# Side-chain replacements in a minibinder for an HTH hxlR-type protein

The target is an HTH hxlR-type domain-containing protein from the Bacteroidota/Chlorobiota group.

Target sequence: MFVCSPETCPVTYTTSIIGGRWKPIIIYLISEGICRFGDMQRSMPLITKTMLTQELRDLERNGIIHRQVFAEIPPRVEYSLTDWGKKTLPVLQAMAVWGNEFRAKQ

Starting minibinder sequence: MSEEERVNRRLRERGLEMYESIMGLLRELIAYVRENHSPADLRLVEDLARNLDDWFVPRYENNELDPDSEAVLQVYLDRAQEYRRRFQ

Modelled complex:
């Protein structure tokens, strides 16, 4: 008998941290060097500032990304992947491979 | 008014408030430094004011302020206060 719960299933746990509509896209953008709020928003024209703010806070709270203020002139704020954030990339890539193959058969 | 429009309005209002406070401080400091310090010191303070203006005005006019803009403005404020401590 196979018994699972969200608290014990590693896949469900993973999706609670990096899943959803926007978090995978945000992680990918940061990995490609698109790491400022405005640049991310322009790369995701359907996201609102409210949504992007909440997604970034969630990822930061869970230790996936790090926010840094660079106090040069002109100043900038950048987001980067933590060590654990970088480890999500192979997971997301595997999901992308499966998704592309599945979509191609539909 | 949509929630996004309300957020944008708040960001613009907060940004303008900070910008005006910082520029007010810088204008007073420029006047003081012009009378009491070297041309190189004056250029330092004037360059900060110009850089802030170049950063802020296009973003305000184009509705491009975002939640990280306050952190940027705080850096400008911190630098202006550092100069005030140095020259006054």
């Amino acid at each position: 008998m196979f018994v699972c719960s969200p608290e014990t299933c590693p896949v469900t746990y993973t999706t609670s941290i990096i899943g959803g509509r926007w978090k995978p896209i945000i992680i990918y953008l940061i990995s490609e060097g698109i790491c400022r709020f405005g640049d991310m928003q322009r790369s995701m024209p359907l996201i609102t500032k409210t949504m992007l703010t909440q997604e970034l806070r969630d990822l930061e709270r869970n230790g996936i990304i790090h926010r840094q203020v660079f106090a040069e002139i002109p100043p900038r704020v950048e987001y980067s992947l933590t060590d654990w954030g970088k480890k999500t990339l192979p997971v997301l890539q595997a999901m992308a491979v499966w998704g592309n193959e599945f979509r191609a058969k539909q | 008014m949509s929630e996004e429009e309300r957020v944008n309005r708040r960001l613009r209002e907060r940004g303008l408030e900070m910008y005006e406070s910082i520029m007010g401080l810088l204008r007073e400091l420029i006047a003081y430094v012009r009378e009491n310090h070297s041309p190189a010191d004056l250029r330092l303070v004037e360059d900060l004011a110009r850089n802030l203006d170049d950063w802020f005005v296009p973003r305000y006019e184009n509705n491009e302020l975002d939640p990280d803009s306050e952190a940027v403005l705080q850096v400008y404020l911190d630098r202006a206060q550092e100069y005030r401590r140095r020259f006054q």

Every structure and outcome described here is computed, and none rests on a binding measurement.

## D66->I

The first candidate places isoleucine at D66, a binder loop residue that rests against target F37. Computed binding goes down. The binder settles in a different pose, where I66 has no lasting contact with the target. A hydrophobic residue might seem a natural partner for phenylalanine, but aspartate may be needed to shape the loop.

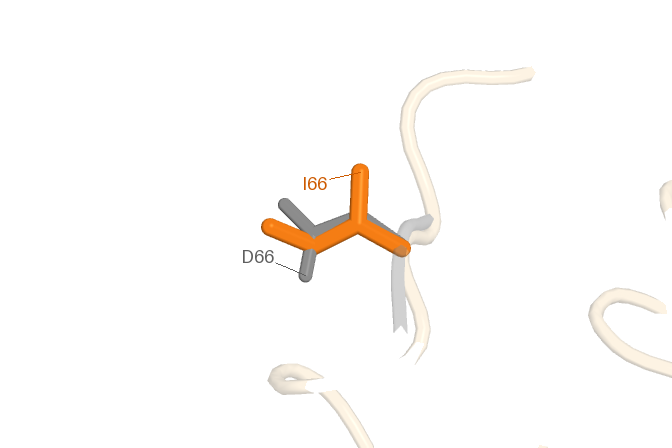
Binder D66->I, with the parent superposed on the candidate and no target residue near enough to draw; close-ups show old side chains in gray, new ones in orange and target residues in blue. Dashes in these pictures mark polar contacts in a single prediction; the discussion ignores those that don't recur across predictions.

## E4->R

In the binder's first helix, E4 lies against target T48 and K49 and hydrogen-bonds to the K49 backbone. With arginine here, the candidate is predicted to bind far worse, and no reliable complex emerges. The replacement probably removes a hydrogen-bond acceptor while bringing positive charge close to the target lysine.

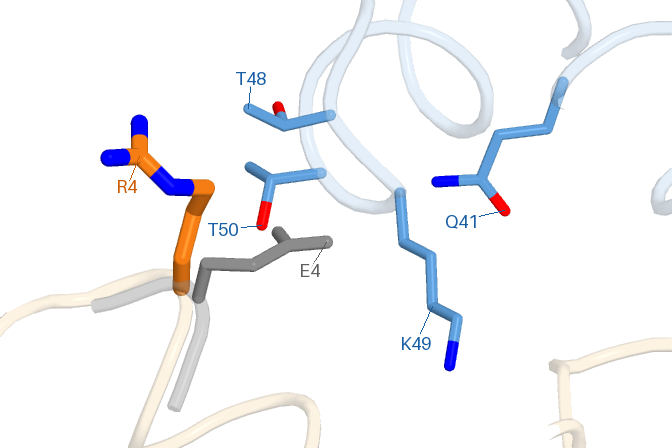
Binder E4->R, superposed on the parent's pose beside target Q41, T48, K49 and T50.

## V72->L

V72, in the binder's third helix, touches target P75. Replacing it with leucine lowers computed binding, although L72 also reaches target R76 and V77. The wider contact does not explain the loss, and the starting design remains the parent sequence.

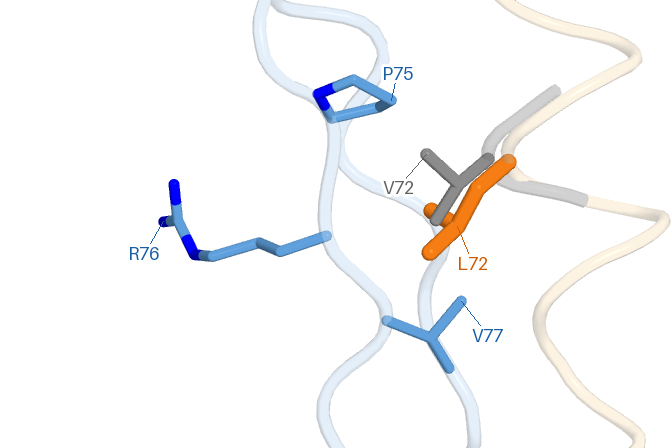
Binder V72->L with target P75, R76 and V77.

## V72->I

The same binder valine, resting on target P75, now becomes isoleucine. This candidate is predicted to bind better and becomes the parent sequence. I72 meets target P75, R76 and V77, just as leucine does, so the difference probably lies in shape. Isoleucine keeps valine's branch at the beta carbon and adds one carbon, perhaps extending the packing without disturbing the original fit.

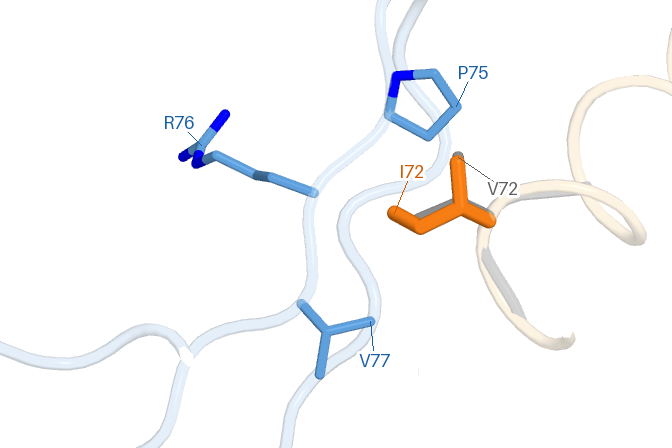
Binder V72->I with target P75, R76 and V77.

## P67->M

Binder P67 sits in the loop before the third helix, against target F37. When methionine takes its place, computed binding goes down sharply. M67 touches target F37 and T53, and the backbone of binder N63 gains a hydrogen bond to target K49, but binder I72 loses touch with target R76. Removing the rigid proline may shift the following helix in this sequence, though these contacts hardly account for so large a drop.

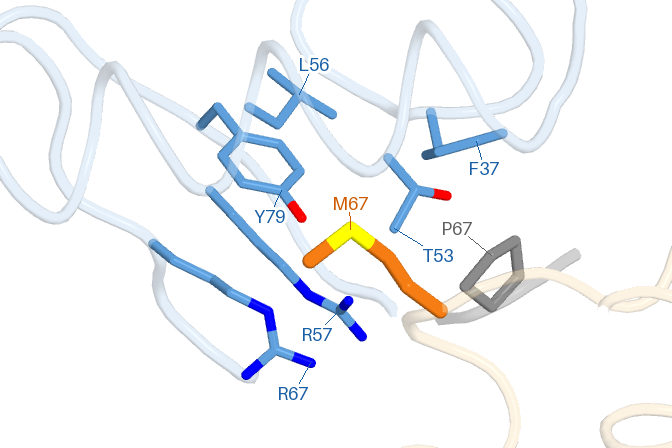
Binder P67->M among target F37, T53, L56, R57, R67 and Y79.

## D68->P

D68, early in the binder's third helix, forms a salt bridge with target R67, packs against target V77 and Y79, and hydrogen-bonds to that tyrosine. The proline candidate is predicted to bind far worse. Its pose changes, and P68 holds no persistent contact. Proline can supply neither the charge nor the side-chain hydrogen bond, so the binder probably loses a polar anchor.

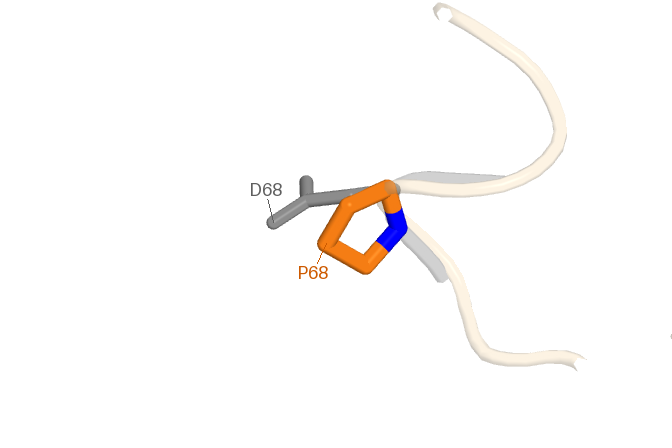
Binder D68->P, with the parent superposed on the candidate and no target residue within drawing range.

## L48->M

In the binder's second helix, L48 leans on target I73. Methionine at this position sends computed binding down. M48 does not stay in contact with the target, which suggests that a flexible, unbranched chain holds this loop isoleucine less well than a compact, branched one.

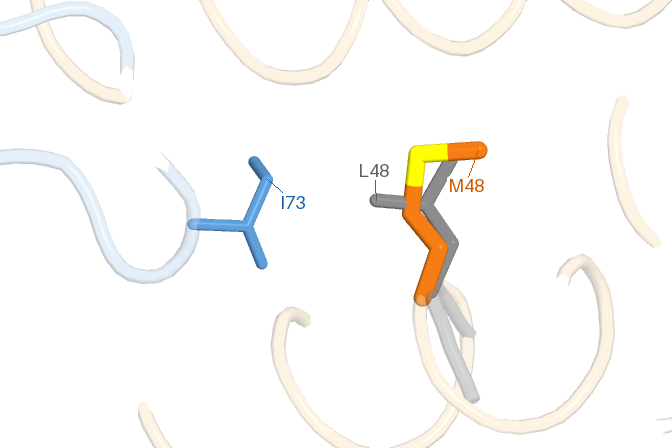
Binder L48->M beside target I73.

## L48->I

Isoleucine is next to replace binder L48 opposite target I73. Computed binding is essentially unchanged, and the parent sequence keeps its leucine. I48 preserves the contact with I73, consistent with a site that accepts either branched isomer.

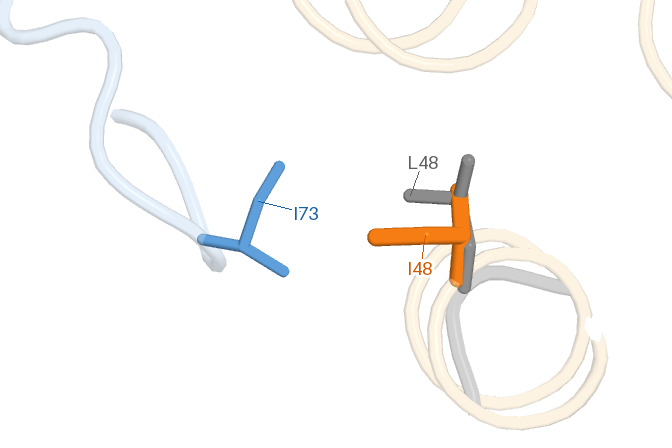
Binder L48->I beside target I73.

## E3->K, E4->K and P67->S

This candidate alters binder E3, which grazes target T50; E4, which contacts target T48 and the K49 backbone; and P67, which rests on target F37. It is predicted to bind far worse, with no dependable pose. The added positive charge near target K49 is a plausible cause, given the arginine result at position 4, but its effect cannot be separated from that of the serine.

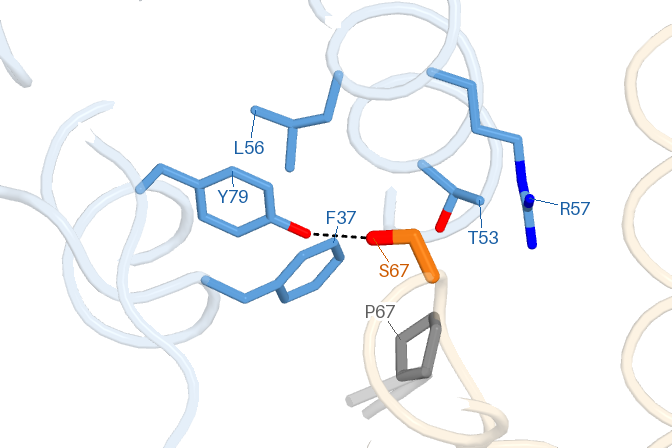
Binder P67->S, one of the candidate's replacements, with target F37, T53, L56, R57 and Y79.

## L11->N

L11, in the binder's first helix, packs against target K49. On replacement with asparagine, computed binding falls steeply and the placement of the binder becomes uncertain. Lysine has a long hydrocarbon stem that leucine can cover. Asparagine, being polar and less suited to helices, may weaken both that packing and the binder's own fold.

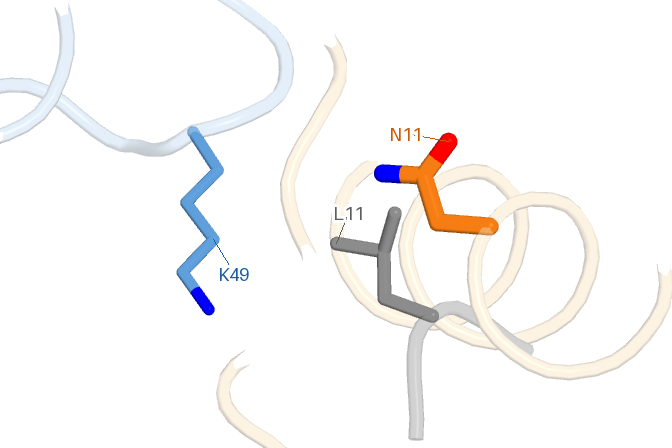
Binder L11->N beside target K49.

## L65->V

Binder loop residue L65 hydrogen-bonds to target K49 through its backbone. The valine candidate is predicted to bind much worse and yields no trustworthy complex. Valine offers the same backbone groups, so the effect is probably indirect: the leucine side chain may hold the loop in the conformation that presents them.

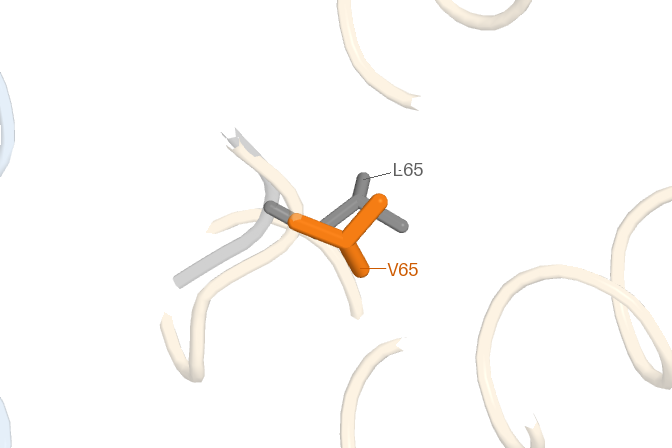
Binder L65->V, superposed on the parent's pose, with no target residue close enough to show.

## E3->T, N51->T and P67->M

Here threonine replaces both binder E3, which brushes target T50, and second-helix N51, which touches target I73 and P74. Methionine replaces binder P67 against target F37. Computed binding goes up, and all three replacements pass into the parent sequence.

T3 still only brushes target T50, T51 packs on target I73, and M67 spans target F37 and T53. The backbone hydrogen bond from binder N63 to target K49 reappears, this time without the loss at binder I72. Since P67->M alone is strongly unfavorable in the predictions, one or both threonines appear to change how it is accommodated. No single replacement can be given the credit.

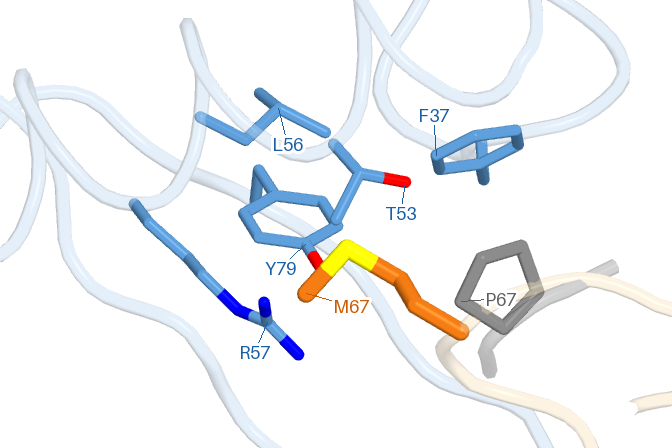
Binder P67->M, from the combined candidate, with target F37, T53, L56, R57 and Y79.

## E4->D, M67->P and I72->V

In the parent sequence, E4 now packs against target T48 and K49 and hydrogen-bonds to the backbones of K49 and T50 and to the T50 side chain. It is shortened to aspartate, while binder M67 (on target F37 and T53) and I72 (on target P75, R76 and V77) revert to their starting residues. Computed binding goes down by a wide margin.

D4 retains its contacts with target T48 and T50 but loses K49. P67 still touches target F37 and T53, whereas V72 reaches only target P75. Shorter reach at positions 4 and 72 may contribute, although the replacements are not separated here.

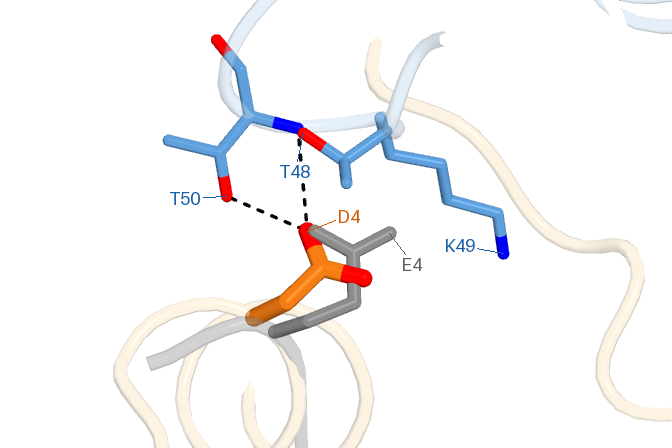
Binder E4->D, one part of this candidate, with target T48, K49 and T50.

## L48->I, L65->F and Y76->L

These replacements affect binder L48, on target I73; L65, whose backbone bonds to target K49; and third-helix Y76, which lies against target I73 and P75. The candidate is predicted to bind far worse and has no well-defined pose. L48->I is neutral in an earlier parent, so suspicion falls on the others. Phenylalanine may distort the binder loop, and leucine may cover the target's proline less well than an aromatic ring does.

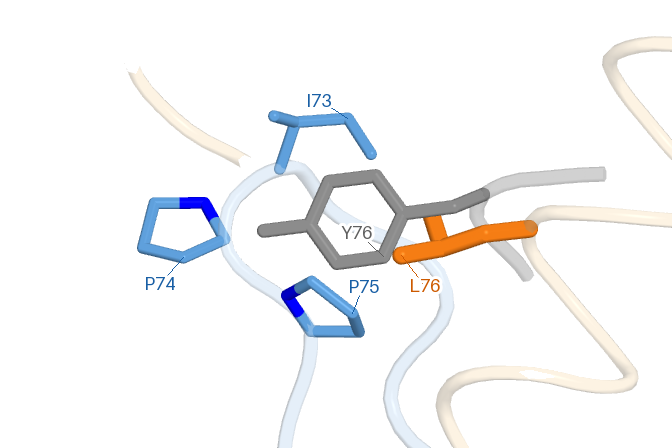
Binder Y76->L, superposed on the parent's pose beside target I73, P74 and P75.

## E4->R, D66->A and Y76->E

Binder E4 engages target T48, K49 and T50, D66 touches target F37 and K49 in this parent, and Y76 covers target I73 and P75. Changing them to arginine, alanine and glutamate brings a large fall in computed binding, and no credible complex forms in the model. E4->R may suffice, judging by its earlier result, but trimming D66 and placing a charge against a nonpolar patch could add to the loss.

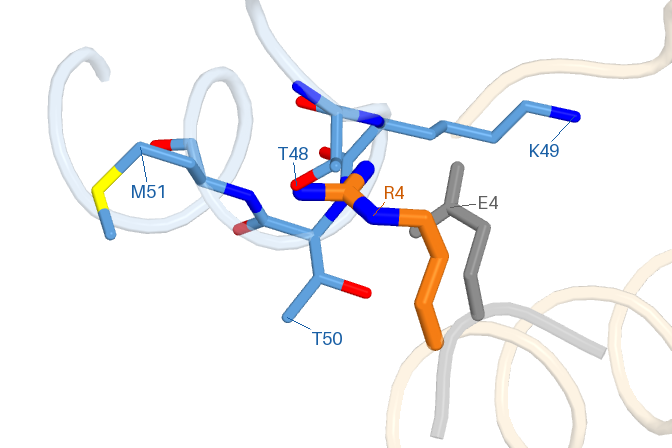
Binder E4->R, from the combined candidate, superposed on the parent's pose near target T48, K49, T50 and M51.

## E4->D, E64->D and M67->T

Aspartate replaces binder E4, with its hydrogen bonds to target K49 and T50, and loop residue E64, which only skims K49. Threonine replaces binder M67 against target F37 and T53. The candidate is predicted to bind far worse, and its pose is unresolved. Both candidates carrying D4 fare poorly, suggesting that glutamate's length matters as well as its charge, but both also lose M67.

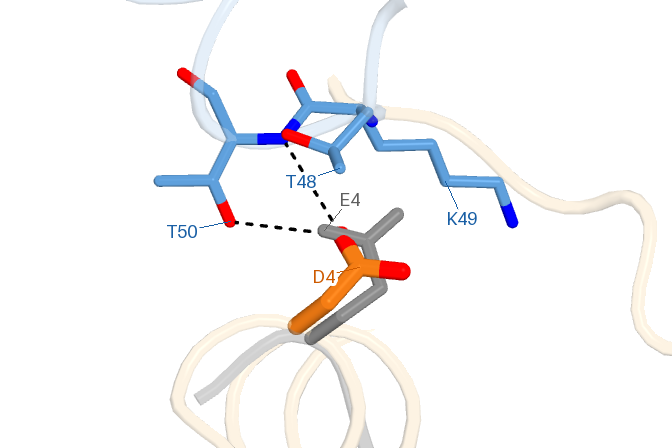
Binder E4->D, drawn without the accompanying replacements, beside target T48, K49 and T50.

## E61->R

E61, in the binder's second helix, has no sustained contact with the target. With its charge reversed by arginine, computed binding goes up, and the candidate becomes the parent sequence. R61 makes no sustained contact either, so the interface offers no direct explanation. An effect on the binder's own charge balance or on the nearby loop is possible.

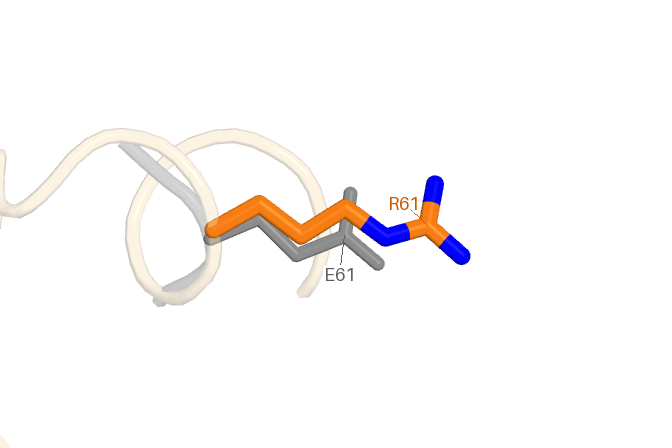
Binder E61->R, with no target residue near enough to appear.

## I72->Y

Binder I72, packed against target P75, R76 and V77, is exchanged for tyrosine. The candidate is predicted to bind worse. Y72 touches only P75, and binder T51 loses its contact with target I73. The ring probably fits poorly in the space that isoleucine fills and may displace the neighboring packing.

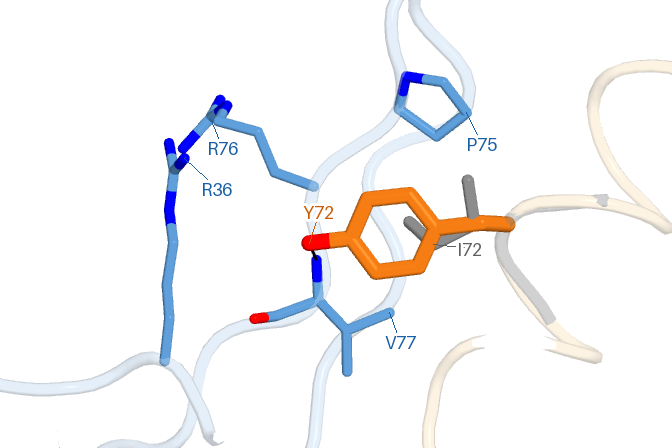
Binder I72->Y with target R36, P75, R76 and V77.

## The resulting design

The best design overall is the E61->R candidate, which also carries V72->I, E3->T, N51->T and P67->M. It is predicted to bind far better than the starting design, and its interface is modelled with confidence.

Final minibinder sequence: MSTEERVNRRLRERGLEMYESIMGLLRELIAYVRENHSPADLRLVEDLARTLDDWFVPRYRNNELDMDSEAILQVYLDRAQEYRRRFQ

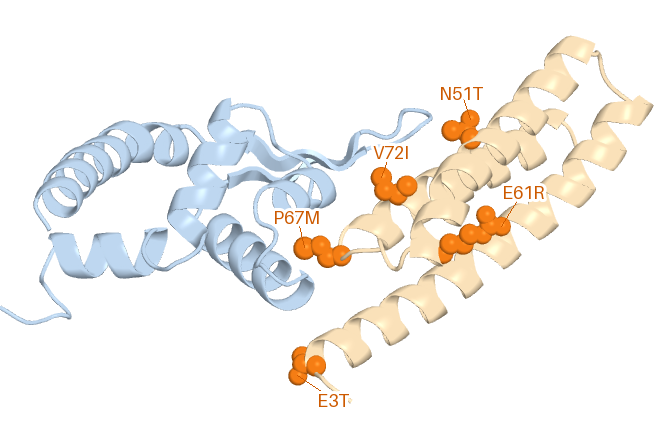
The whole final complex, with the target in pale blue, the binder in pale orange and side chains that differ from the start as orange spheres.

## What the target asks of a binder

Around target T48, K49 and T50, the predictions favor well-placed hydrogen-bonding groups, supplied by binder E4, N8 and the backbones of N63 and L65. Position 4 does best as glutamate, and every candidate with a basic or shorter residue there loses computed binding. Leucine is favored at binder positions 11 and 65, perhaps for structural reasons, since L11 is not among the final contacts and L65 bonds through its backbone.

At target F37 and T53, the models favor binder D66 followed by M67, though methionine succeeds only in the company of T3 and T51. Next to them, binder D68 provides an acidic partner for target R67 and Y79, a role that proline cannot fill.

The target's stretch from A71 to V77 is best served, in these predictions, by closely fitted, mostly nonpolar side chains. Binder position 48 accepts leucine or isoleucine against target I73, but does less well with methionine. Position 72 prefers isoleucine to valine, leucine or tyrosine. Binder T51, V75, Y76 and R79 complete this surface, with R79 also bonding to the backbone of target A71; V75 and R79 are untested, and Y76 is changed only in combinations. Away from the contacts, arginine is favored over glutamate at binder position 61. The predictions argue against adding bulk merely to touch more of the target, and against assuming that a replacement behaves alike in every parent sequence.